A tryptophan on a surface loop lay at the centre of the binding site on this target, a DUF192 domain-containing protein from Prosthecochloris. The binder was a 63-residue helical miniprotein. Every structure and effect on binding described here came from computation rather than measurement.

Target sequence: MSKTLPAFLLFLTSLFSEPHPVQCCDQKPSDEYEQWTIIASGDTLDVEVPLHEEGRSKGLMWRNKLGADEGMLFIFMNPGQLKFWMKNTFIPLDIAFINKQNIIINIEHMLRINNDSLLYSSDKPAKMALEVNAGWFKTHGVMEGDTLTILKNQGKKQN

Starting binder: GYVPPPSEEEMAAAMAAVRAGMGREEFKRFMKRFPAIDPDDDEEDRDFKASQLFLMAKEEVNQ

Predicted complex (target, then binder):
């Protein structure tokens, strides 16, 4: 009774509207990324920037490795408390939460790989988050309160 | 990866379950009955979403 979702409608739409699956070119690019550069304490990170929420939720899931000076930058439309986790993530990571002035709010060490029991949160409203290999911030002298320089790929045009 | 905030309905239901003393594994089984979990999701996706929701609800209840 409470499950009177129009099953006939789902049934019909599944048969007509969902050609499934041809090769990769029929799938939507739900994981579009840009490549940006971050300068922190004079050292350079090359970061992927997921353009859609699906890519942000995926993060670095299923990756076997992350280059020593590589990371992922997560950008949000409005500042808010951000929450991250390590489910399906097999690389130990550190994360910096970053406010709209490009200042690091807090750094968290996400060392329990493939873990879905811990949430890592920004201490204050954050506009961005930056995931890097565990230890990267410490090795490069990057601390809470530091200002990052964030360089879009505008000088390296897509053409 | 990023954990997006839940809907108000999802959060309210999850907080009620946490306040009732429901543990994580019982909550995951309980949430399979909620309409907010997409019935087209496979078991792994449903478990993924339920785990996110439990953690957020537990934080909210404990504040």
């Amino acid at each position: 009774m409470s499950k009177t979702l129009p099953a006939f409608l789902l049934f019909l739409t599944s048969l007509f509207s969902e050609p499934h699956p041809v090769q990769c070119c029929d799938q939507k690019p739900s994981d579009e990324y840009e490549q940006w550069t971050i300068i922190a304490s004079g050292d350079t990170l090359d970061v992927e920037v997921p353009l859609h929420e699906e890519g942000r939720s995926k993060g670095l899931m299923w990756r076997n490795k992350l280059g020593a000076d590589e990371g992922m930058l997560f950008i949000f439309m409005n500042p808010g408390q951000l929450k991250f986790w390590m489910k399906n993530t097999f690389i130990p990571l550190d994360i910096a939460f970053i406010n709209k002035q490009n200042i690091i709010i807090n750094i968290e060490h996400m060392l329990r790989i493939n873990n879905d029991s811990l949430l890592y949160s920004s201490d204050k409203p954050a506009k961005m988050a930056l995931e890097v290999n565990a230890g990267w911030f410490k090795t490069h002298g990057v601390m809470e309160g530091d200002t990052l320089t964030i360089l879009k790929n505008q000088g390296k045009k897509q053409n | 990866g990023y954990v997006p905030p839940p809907s108000e309905e999802e959060m309210a239901a999850a907080m009620a379950a946490v306040r009732a003393g429901m543990g994580r594994e019982e909550f995951k089984r309980f949430m399979k009955r909620f309409p907010a979990i997409d019935p087209d999701d496979d078991e792994e996706d449903r478990d993924f979403k339920a785990s996110q929701l439990f953690l957020m609800a537990k934080e909210e209840v404990n504040q």

The binder approached that tryptophan, Trp85, with both its N-terminal loop and its third helix. In the loop, Gly1, Tyr2 and Val3 formed backbone hydrogen bonds with target Trp85, Arg56 and Lys83, respectively. From the helix, Phe48, Ser51, Gln52 and Leu55 rested against Trp85, while Met56 lay against target Lys83. Salt bridges joined binder Glu59 to target Lys83 and binder Arg24 to target Asp116. Each mutant was compared with the parent sequence, meaning the best design up to that point.

## Mutant 1

E44Q with S51V was predicted to impair binding. Binder Glu44 had no steady partner, whereas Ser51 sat against target Trp85, where a branched valine may have been too bulky. The mutant could not be placed reliably on the target, so that explanation remained an inference.

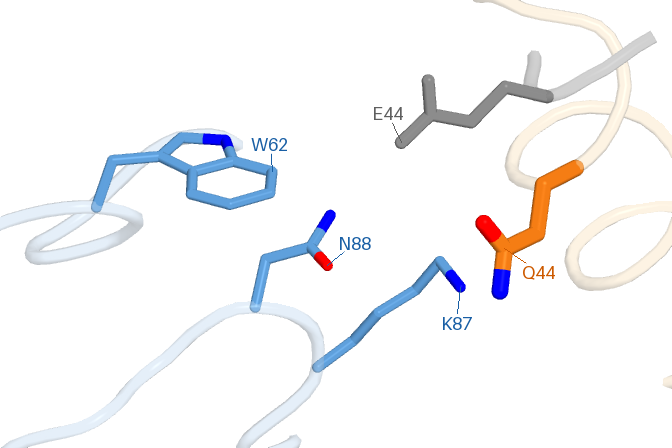
E44Q near target Trp62, Lys87 and Asn88, with the old side chain gray, the new one orange and target residues blue. Each close-up shows one of several predicted models, with close polar atoms joined by dashes; the text goes by what most predictions agree on, which may be fewer bonds.

## Mutant 2

Together, Y2D, L55M and E59Q were predicted to impair binding, and left the binder's placement uncertain. Its Tyr2 had nestled against target Arg56, Phe76 and Phe84, and Leu55 against Trp85, Ser117 and Leu119. Aspartate offered no ring, methionine changed the hydrophobic shape, and glutamine lacked the charge for the salt bridge to target Lys83. Any of these could have contributed.

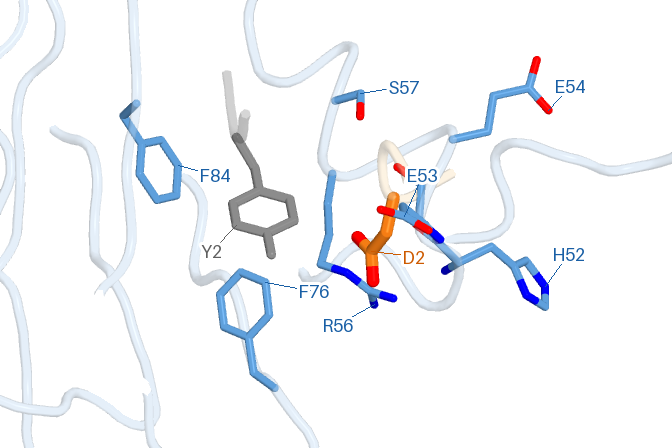
Y2D overlaid on the earlier pose, near target Arg56, Phe76 and Phe84.

## Mutant 3

The pair V3E and E59L was predicted to impair binding. Binder Val3 had fitted among target Lys83, Phe84, Trp85 and Leu119, a largely nonpolar setting that probably disfavored a carboxylate. Leucine at 59 also removed the charge facing Lys83. No dependable model of the new contacts emerged.

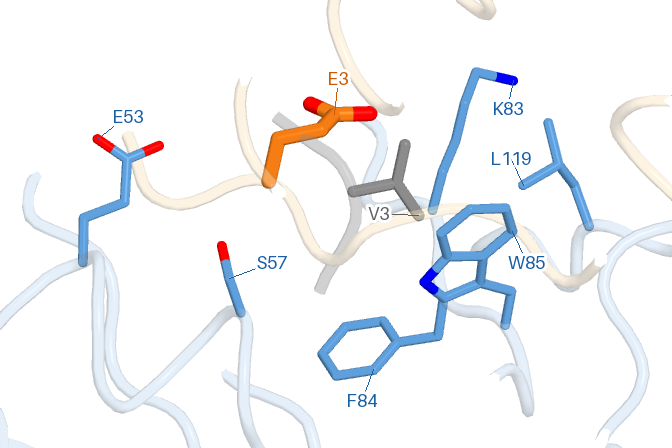
V3E overlaid on the earlier pose, among target Lys83, Phe84, Trp85 and Leu119.

## Mutant 4

Combining Y2A, R33A and D47Y impaired predicted binding and gave no trustworthy arrangement of the complex. Binder Arg33 had made no lasting contact, and Asp47 only grazed target Lys87. Losing the Tyr2 ring from the target's two phenylalanines was the simplest explanation, although it was not tested separately.

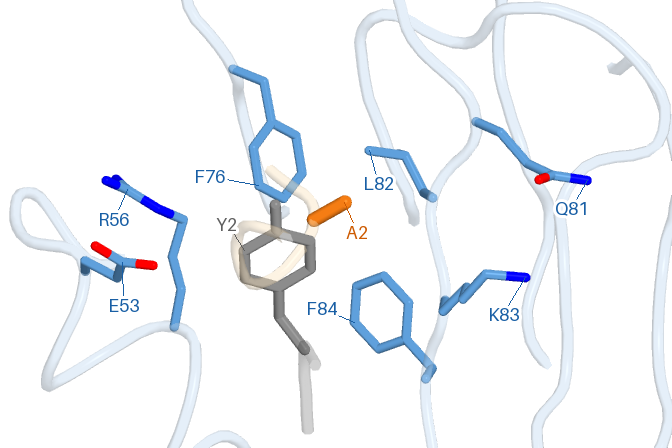
Y2A superimposed on the earlier pose, with target Arg56, Phe76 and Phe84.

## Mutant 5

E44D, L55H and E59M were jointly predicted to impair binding. Binder position 44 had no regular partner, but histidine put a polar ring where Leu55 had met target Trp85 and Leu119, and methionine could not preserve the Glu59 salt bridge. Both were plausible costs, though the mutant's geometry was unresolved.

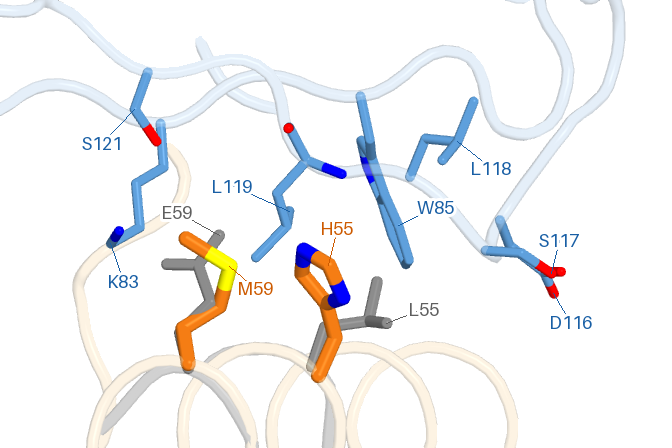
L55H and E59M overlaid on the earlier pose, near target Lys83, Trp85 and Leu119.

## Mutant 6

P5E with M15L was predicted to improve binding. Neither original residue had engaged the target steadily. Afterwards, binder Glu5 just brushed target Gln81, and Leu15, in the first helix, still had no partner. The contacts did not explain the gain. Both substitutions entered the parent sequence.

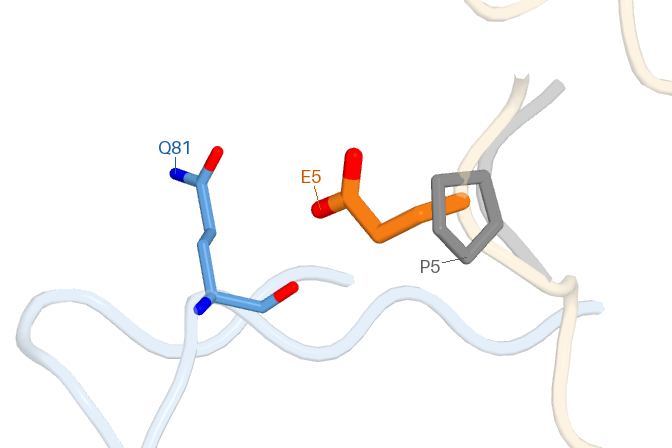
P5E beside target Gln81.

## Mutant 7

On its own, Y2F was predicted to impair binding. Binder Phe2 kept the backbone bond to target Arg56 and the packing against Arg56, Phe76 and Phe84, but a contact the parent sequence made between its Pro4 and target Glu53 disappeared. Since only a hydroxyl was removed, that group may have helped position the loop.

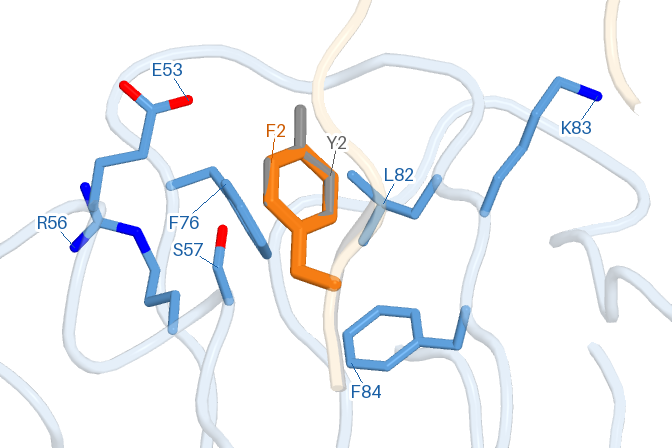
Y2F among target Glu53, Arg56, Phe76 and Phe84.

## Mutant 8

L55F and M56S together were predicted to impair binding severely. Binder Leu55 had fitted against target Trp85, Ser117 and Leu119, and Met56 against Lys83. Phenylalanine may have crowded the first spot while serine left the second underfilled, but no reliable structure was available to show either.

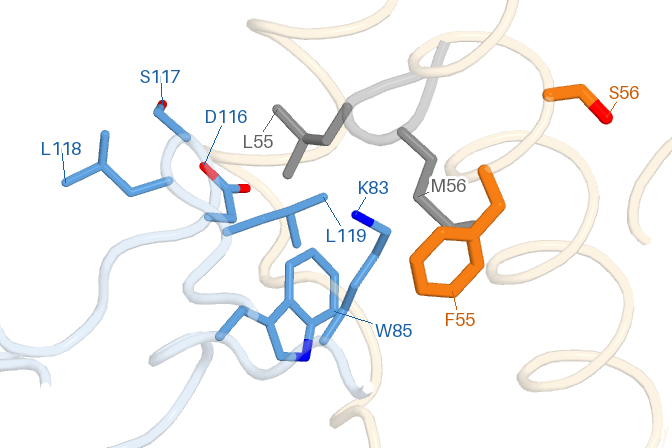
L55F and M56S superimposed on the earlier pose, near target Lys83, Trp85, Ser117 and Leu119.

## Mutant 9

D42S left predicted binding essentially unchanged and was not kept. The binder shifted on the target, but neither aspartate nor serine at this loop position made a steady contact, consistent with the neutral result.

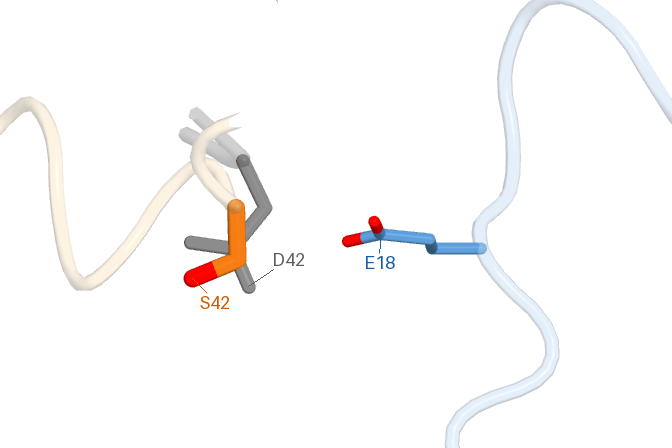
D42S with target Glu18.

## Mutant 10

The combination of Y2N, Q52L and L55M was predicted to impair binding greatly, with no well-defined bound arrangement. Asparagine removed the binder's ring from target Phe76 and Phe84, while the other substitutions altered side chains resting on Trp85. Disturbing the loop and helix together may have accounted for the size of the loss.

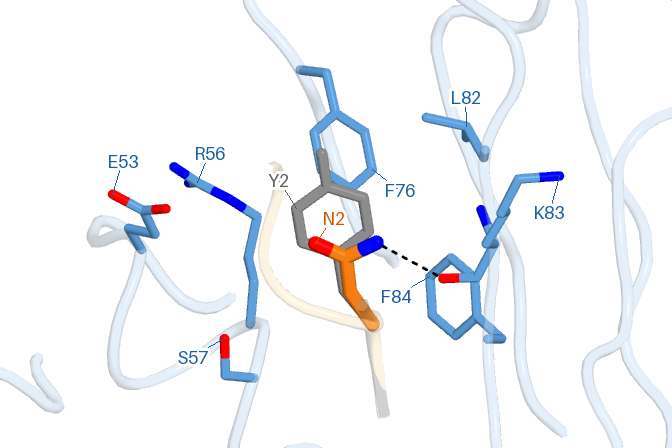
Y2N near target Arg56, Phe76 and Phe84.

## Mutant 11

Y2F, S51G and E59D sharply impaired predicted binding. The loss exceeded that from Y2F alone, suggesting an added cost from the helix substitutions. Glycine removed the side chain touching target Trp85 and may have loosened the helix, while the shorter aspartate may have reached target Lys83 poorly. The model was too uncertain to distinguish these ideas.

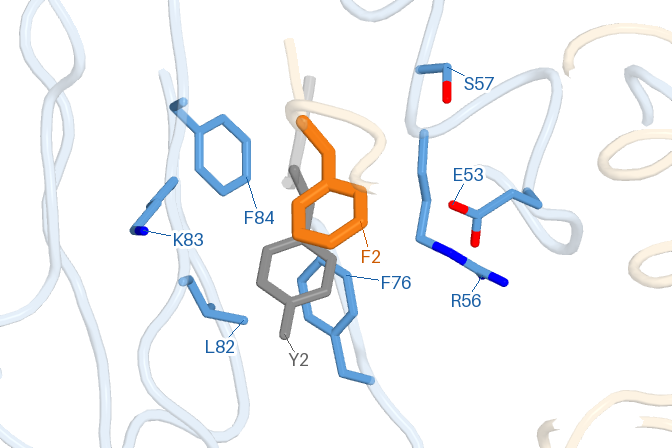
Y2F beside target Arg56, Phe76 and Phe84.

## Mutant 12

S51D with E59L was predicted to impair binding strongly, and the binder found no convincing position. One substitution put a charge against the ring of target Trp85, where shedding water would probably be costly. The other removed the charge that had paired with target Lys83.

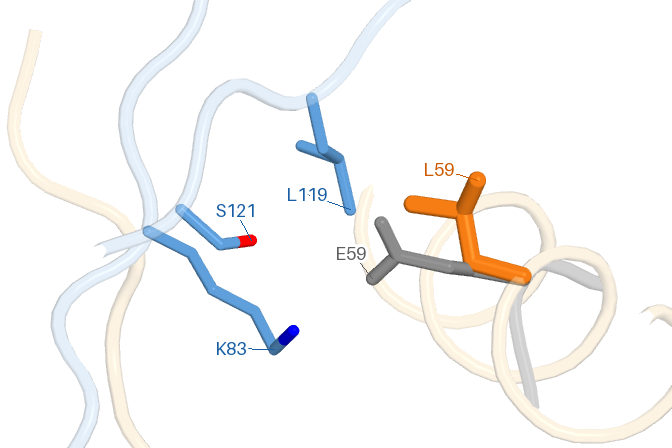
E59L overlaid on the earlier pose, with target Lys83, Leu119 and Ser121.

## Mutant 13

The single substitution F48Q was predicted to improve binding and was carried forward. Binder Phe48 had leaned on target Met61, Trp85 and Lys87. Gln48 gave up Met61, stayed against Trp85 and formed a hydrogen bond to Lys87. An amide apparently suited this spot because it could both lie against a ring and satisfy a polar neighbour.

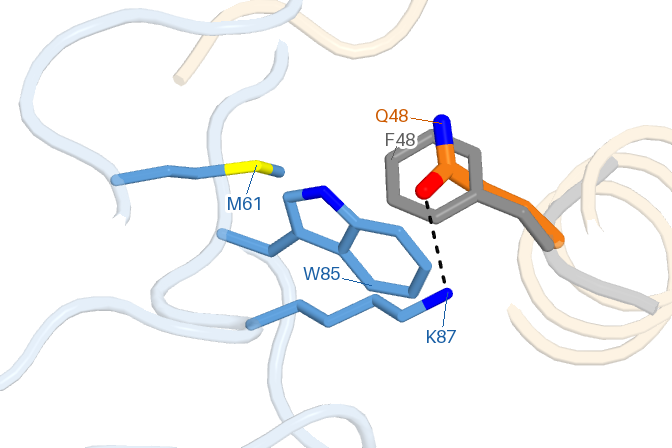
F48Q with target Met61, Trp85 and Lys87, the old binder overlaid on the new pose.

## Mutant 14

Pairing D42S with F54Y improved predicted binding, and both joined the parent sequence. Neither binder position touched the target consistently before or after, so the contacts offered no explanation. The earlier neutral result for D42S hinted at a role for F54Y, but that substitution was never tested alone and the parent sequence had since changed.

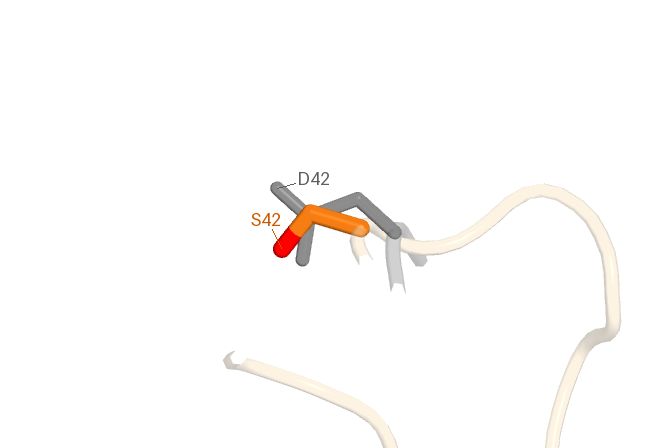
D42S with the old binder overlaid on the new pose and no target residue close enough to draw.

## Mutant 15

Y2E and L55R were predicted to impair binding severely. They put charges where the binder had presented a ring to target Phe76 and Phe84 and a leucine to Trp85 and Leu119. These nonpolar patches probably compensated poorly for burying a charge, though the new contacts could not be established.

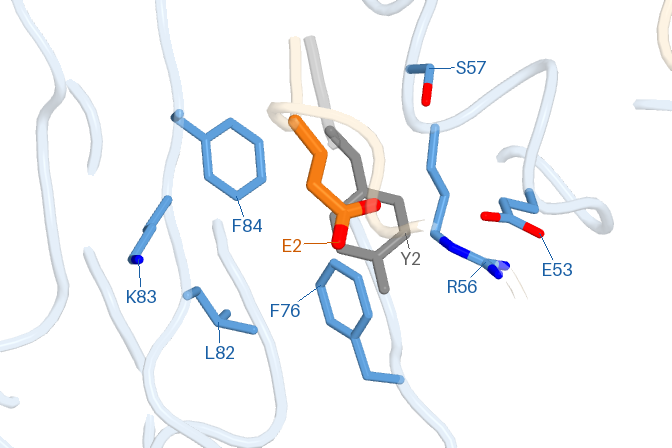
Y2E near target Arg56, Phe76 and Phe84.

## Mutant 16

As a group, E5K, E44D and M56I were predicted to improve binding, and all were kept. Binder Lys5 lost the faint contact with target Gln81. Asp44 grazed only target Lys87, whereas Glu44 in the parent sequence had also brushed Trp62 and Asn88. Ile56 lay against target Lys83 as methionine had, and binder Val3 regained a contact with target Leu119 that had lapsed along the way. The less flexible isoleucine may have seated the interface better, but this mutant did not separate the substitutions.

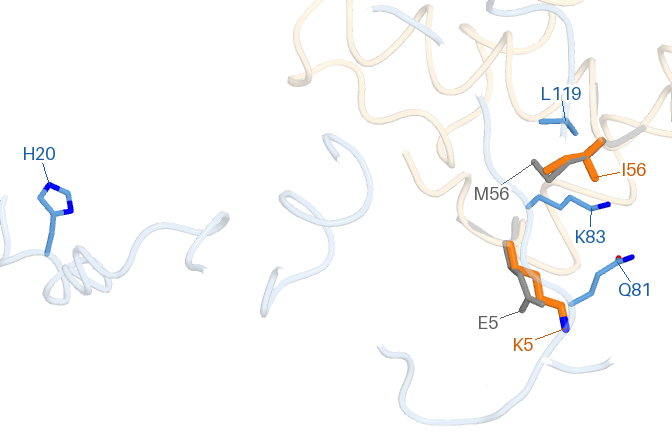
M56I and E5K with target His20, Gln81, Lys83 and Leu119.

## Mutant 17

G1Y with the reversion I56M was predicted to impair binding greatly. Binder Tyr1 kept the backbone bond to target Trp85, added a further hydrogen bond to it, and pressed against Ser57, Lys58, Met61, Trp85 and Lys87. Met56 still touched target Lys83. However, binder Val3 lost target Leu119, and Gln48 lost its hydrogen bond to target Lys87, so the new contacts seemed to come at the expense of existing ones.

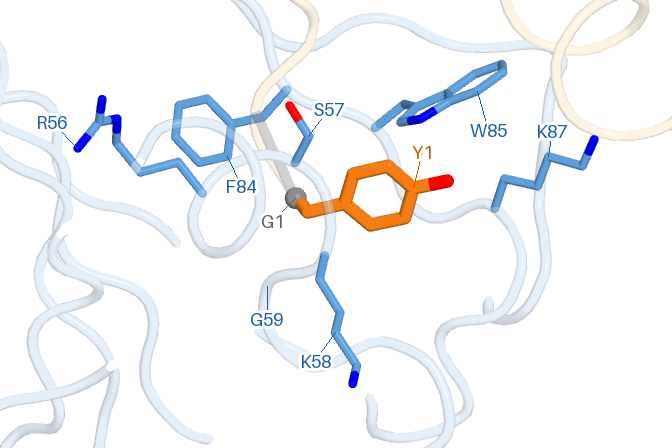
G1Y among target Ser57, Lys58, Trp85 and Lys87.

## Mutant 18

G1Y alone was predicted to impair binding. Tyr1 made the same new contacts, and the same Val3 and Gln48 interactions vanished, tying those losses to the tyrosine. Its bulk probably displaced neighbouring parts of the binder. The penalty was smaller than with I56M included, which favored isoleucine at 56, at least alongside Tyr1.

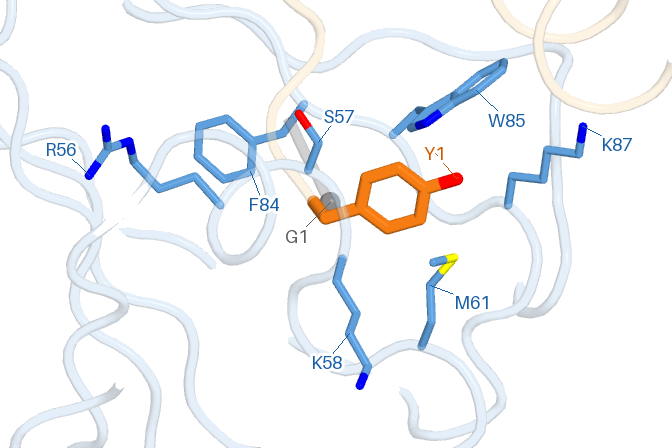
G1Y with target Ser57, Lys58, Met61, Trp85 and Lys87.

## The design and its target

Mutant 16 was the best design overall, with predicted binding far better than at the start. It carried P5K (by way of P5E), M15L, D42S, E44D, F48Q, F54Y and M56I.

Final binder: GYVPKPSEEEMAAALAAVRAGMGREEFKRFMKRFPAIDPDDSEDDRDQKASQLYLIAKEEVNQ

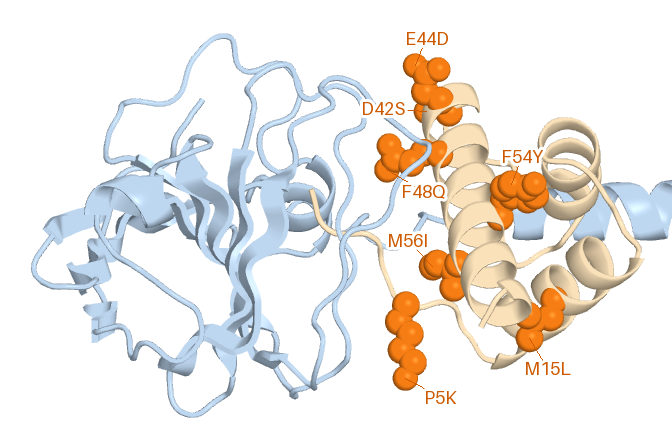
The final complex, with the target pale blue, the binder pale orange and side chains that differ from the start as orange spheres.

The predictions favored a binder whose N-terminal loop bonded to the target backbone, with a small glycine at 1, tyrosine at 2 against target Arg56, Phe76 and Phe84, and nonpolar valine at 3. Binder Pro4 added a contact with target Glu53, and Arg24 held target Asp116, though neither was varied.

On the third helix, they favored surrounding target Trp85 with glutamine at 48, which also reached Lys87, a small serine at 51, glutamine at 52 and leucine at 55. Target Lys83 was best matched by isoleucine at 56 and glutamate at 59. Single substitutions supported the choices at binder positions 1, 2 and 48, while the rest relied on combined mutants and were less certain.

The changes to avoid, by these predictions, were putting charges against the nonpolar patches, replacing Tyr2 even with phenylalanine, giving up the Glu59 salt bridge, and placing a bulky ring at position 1, however extensive its new contacts looked.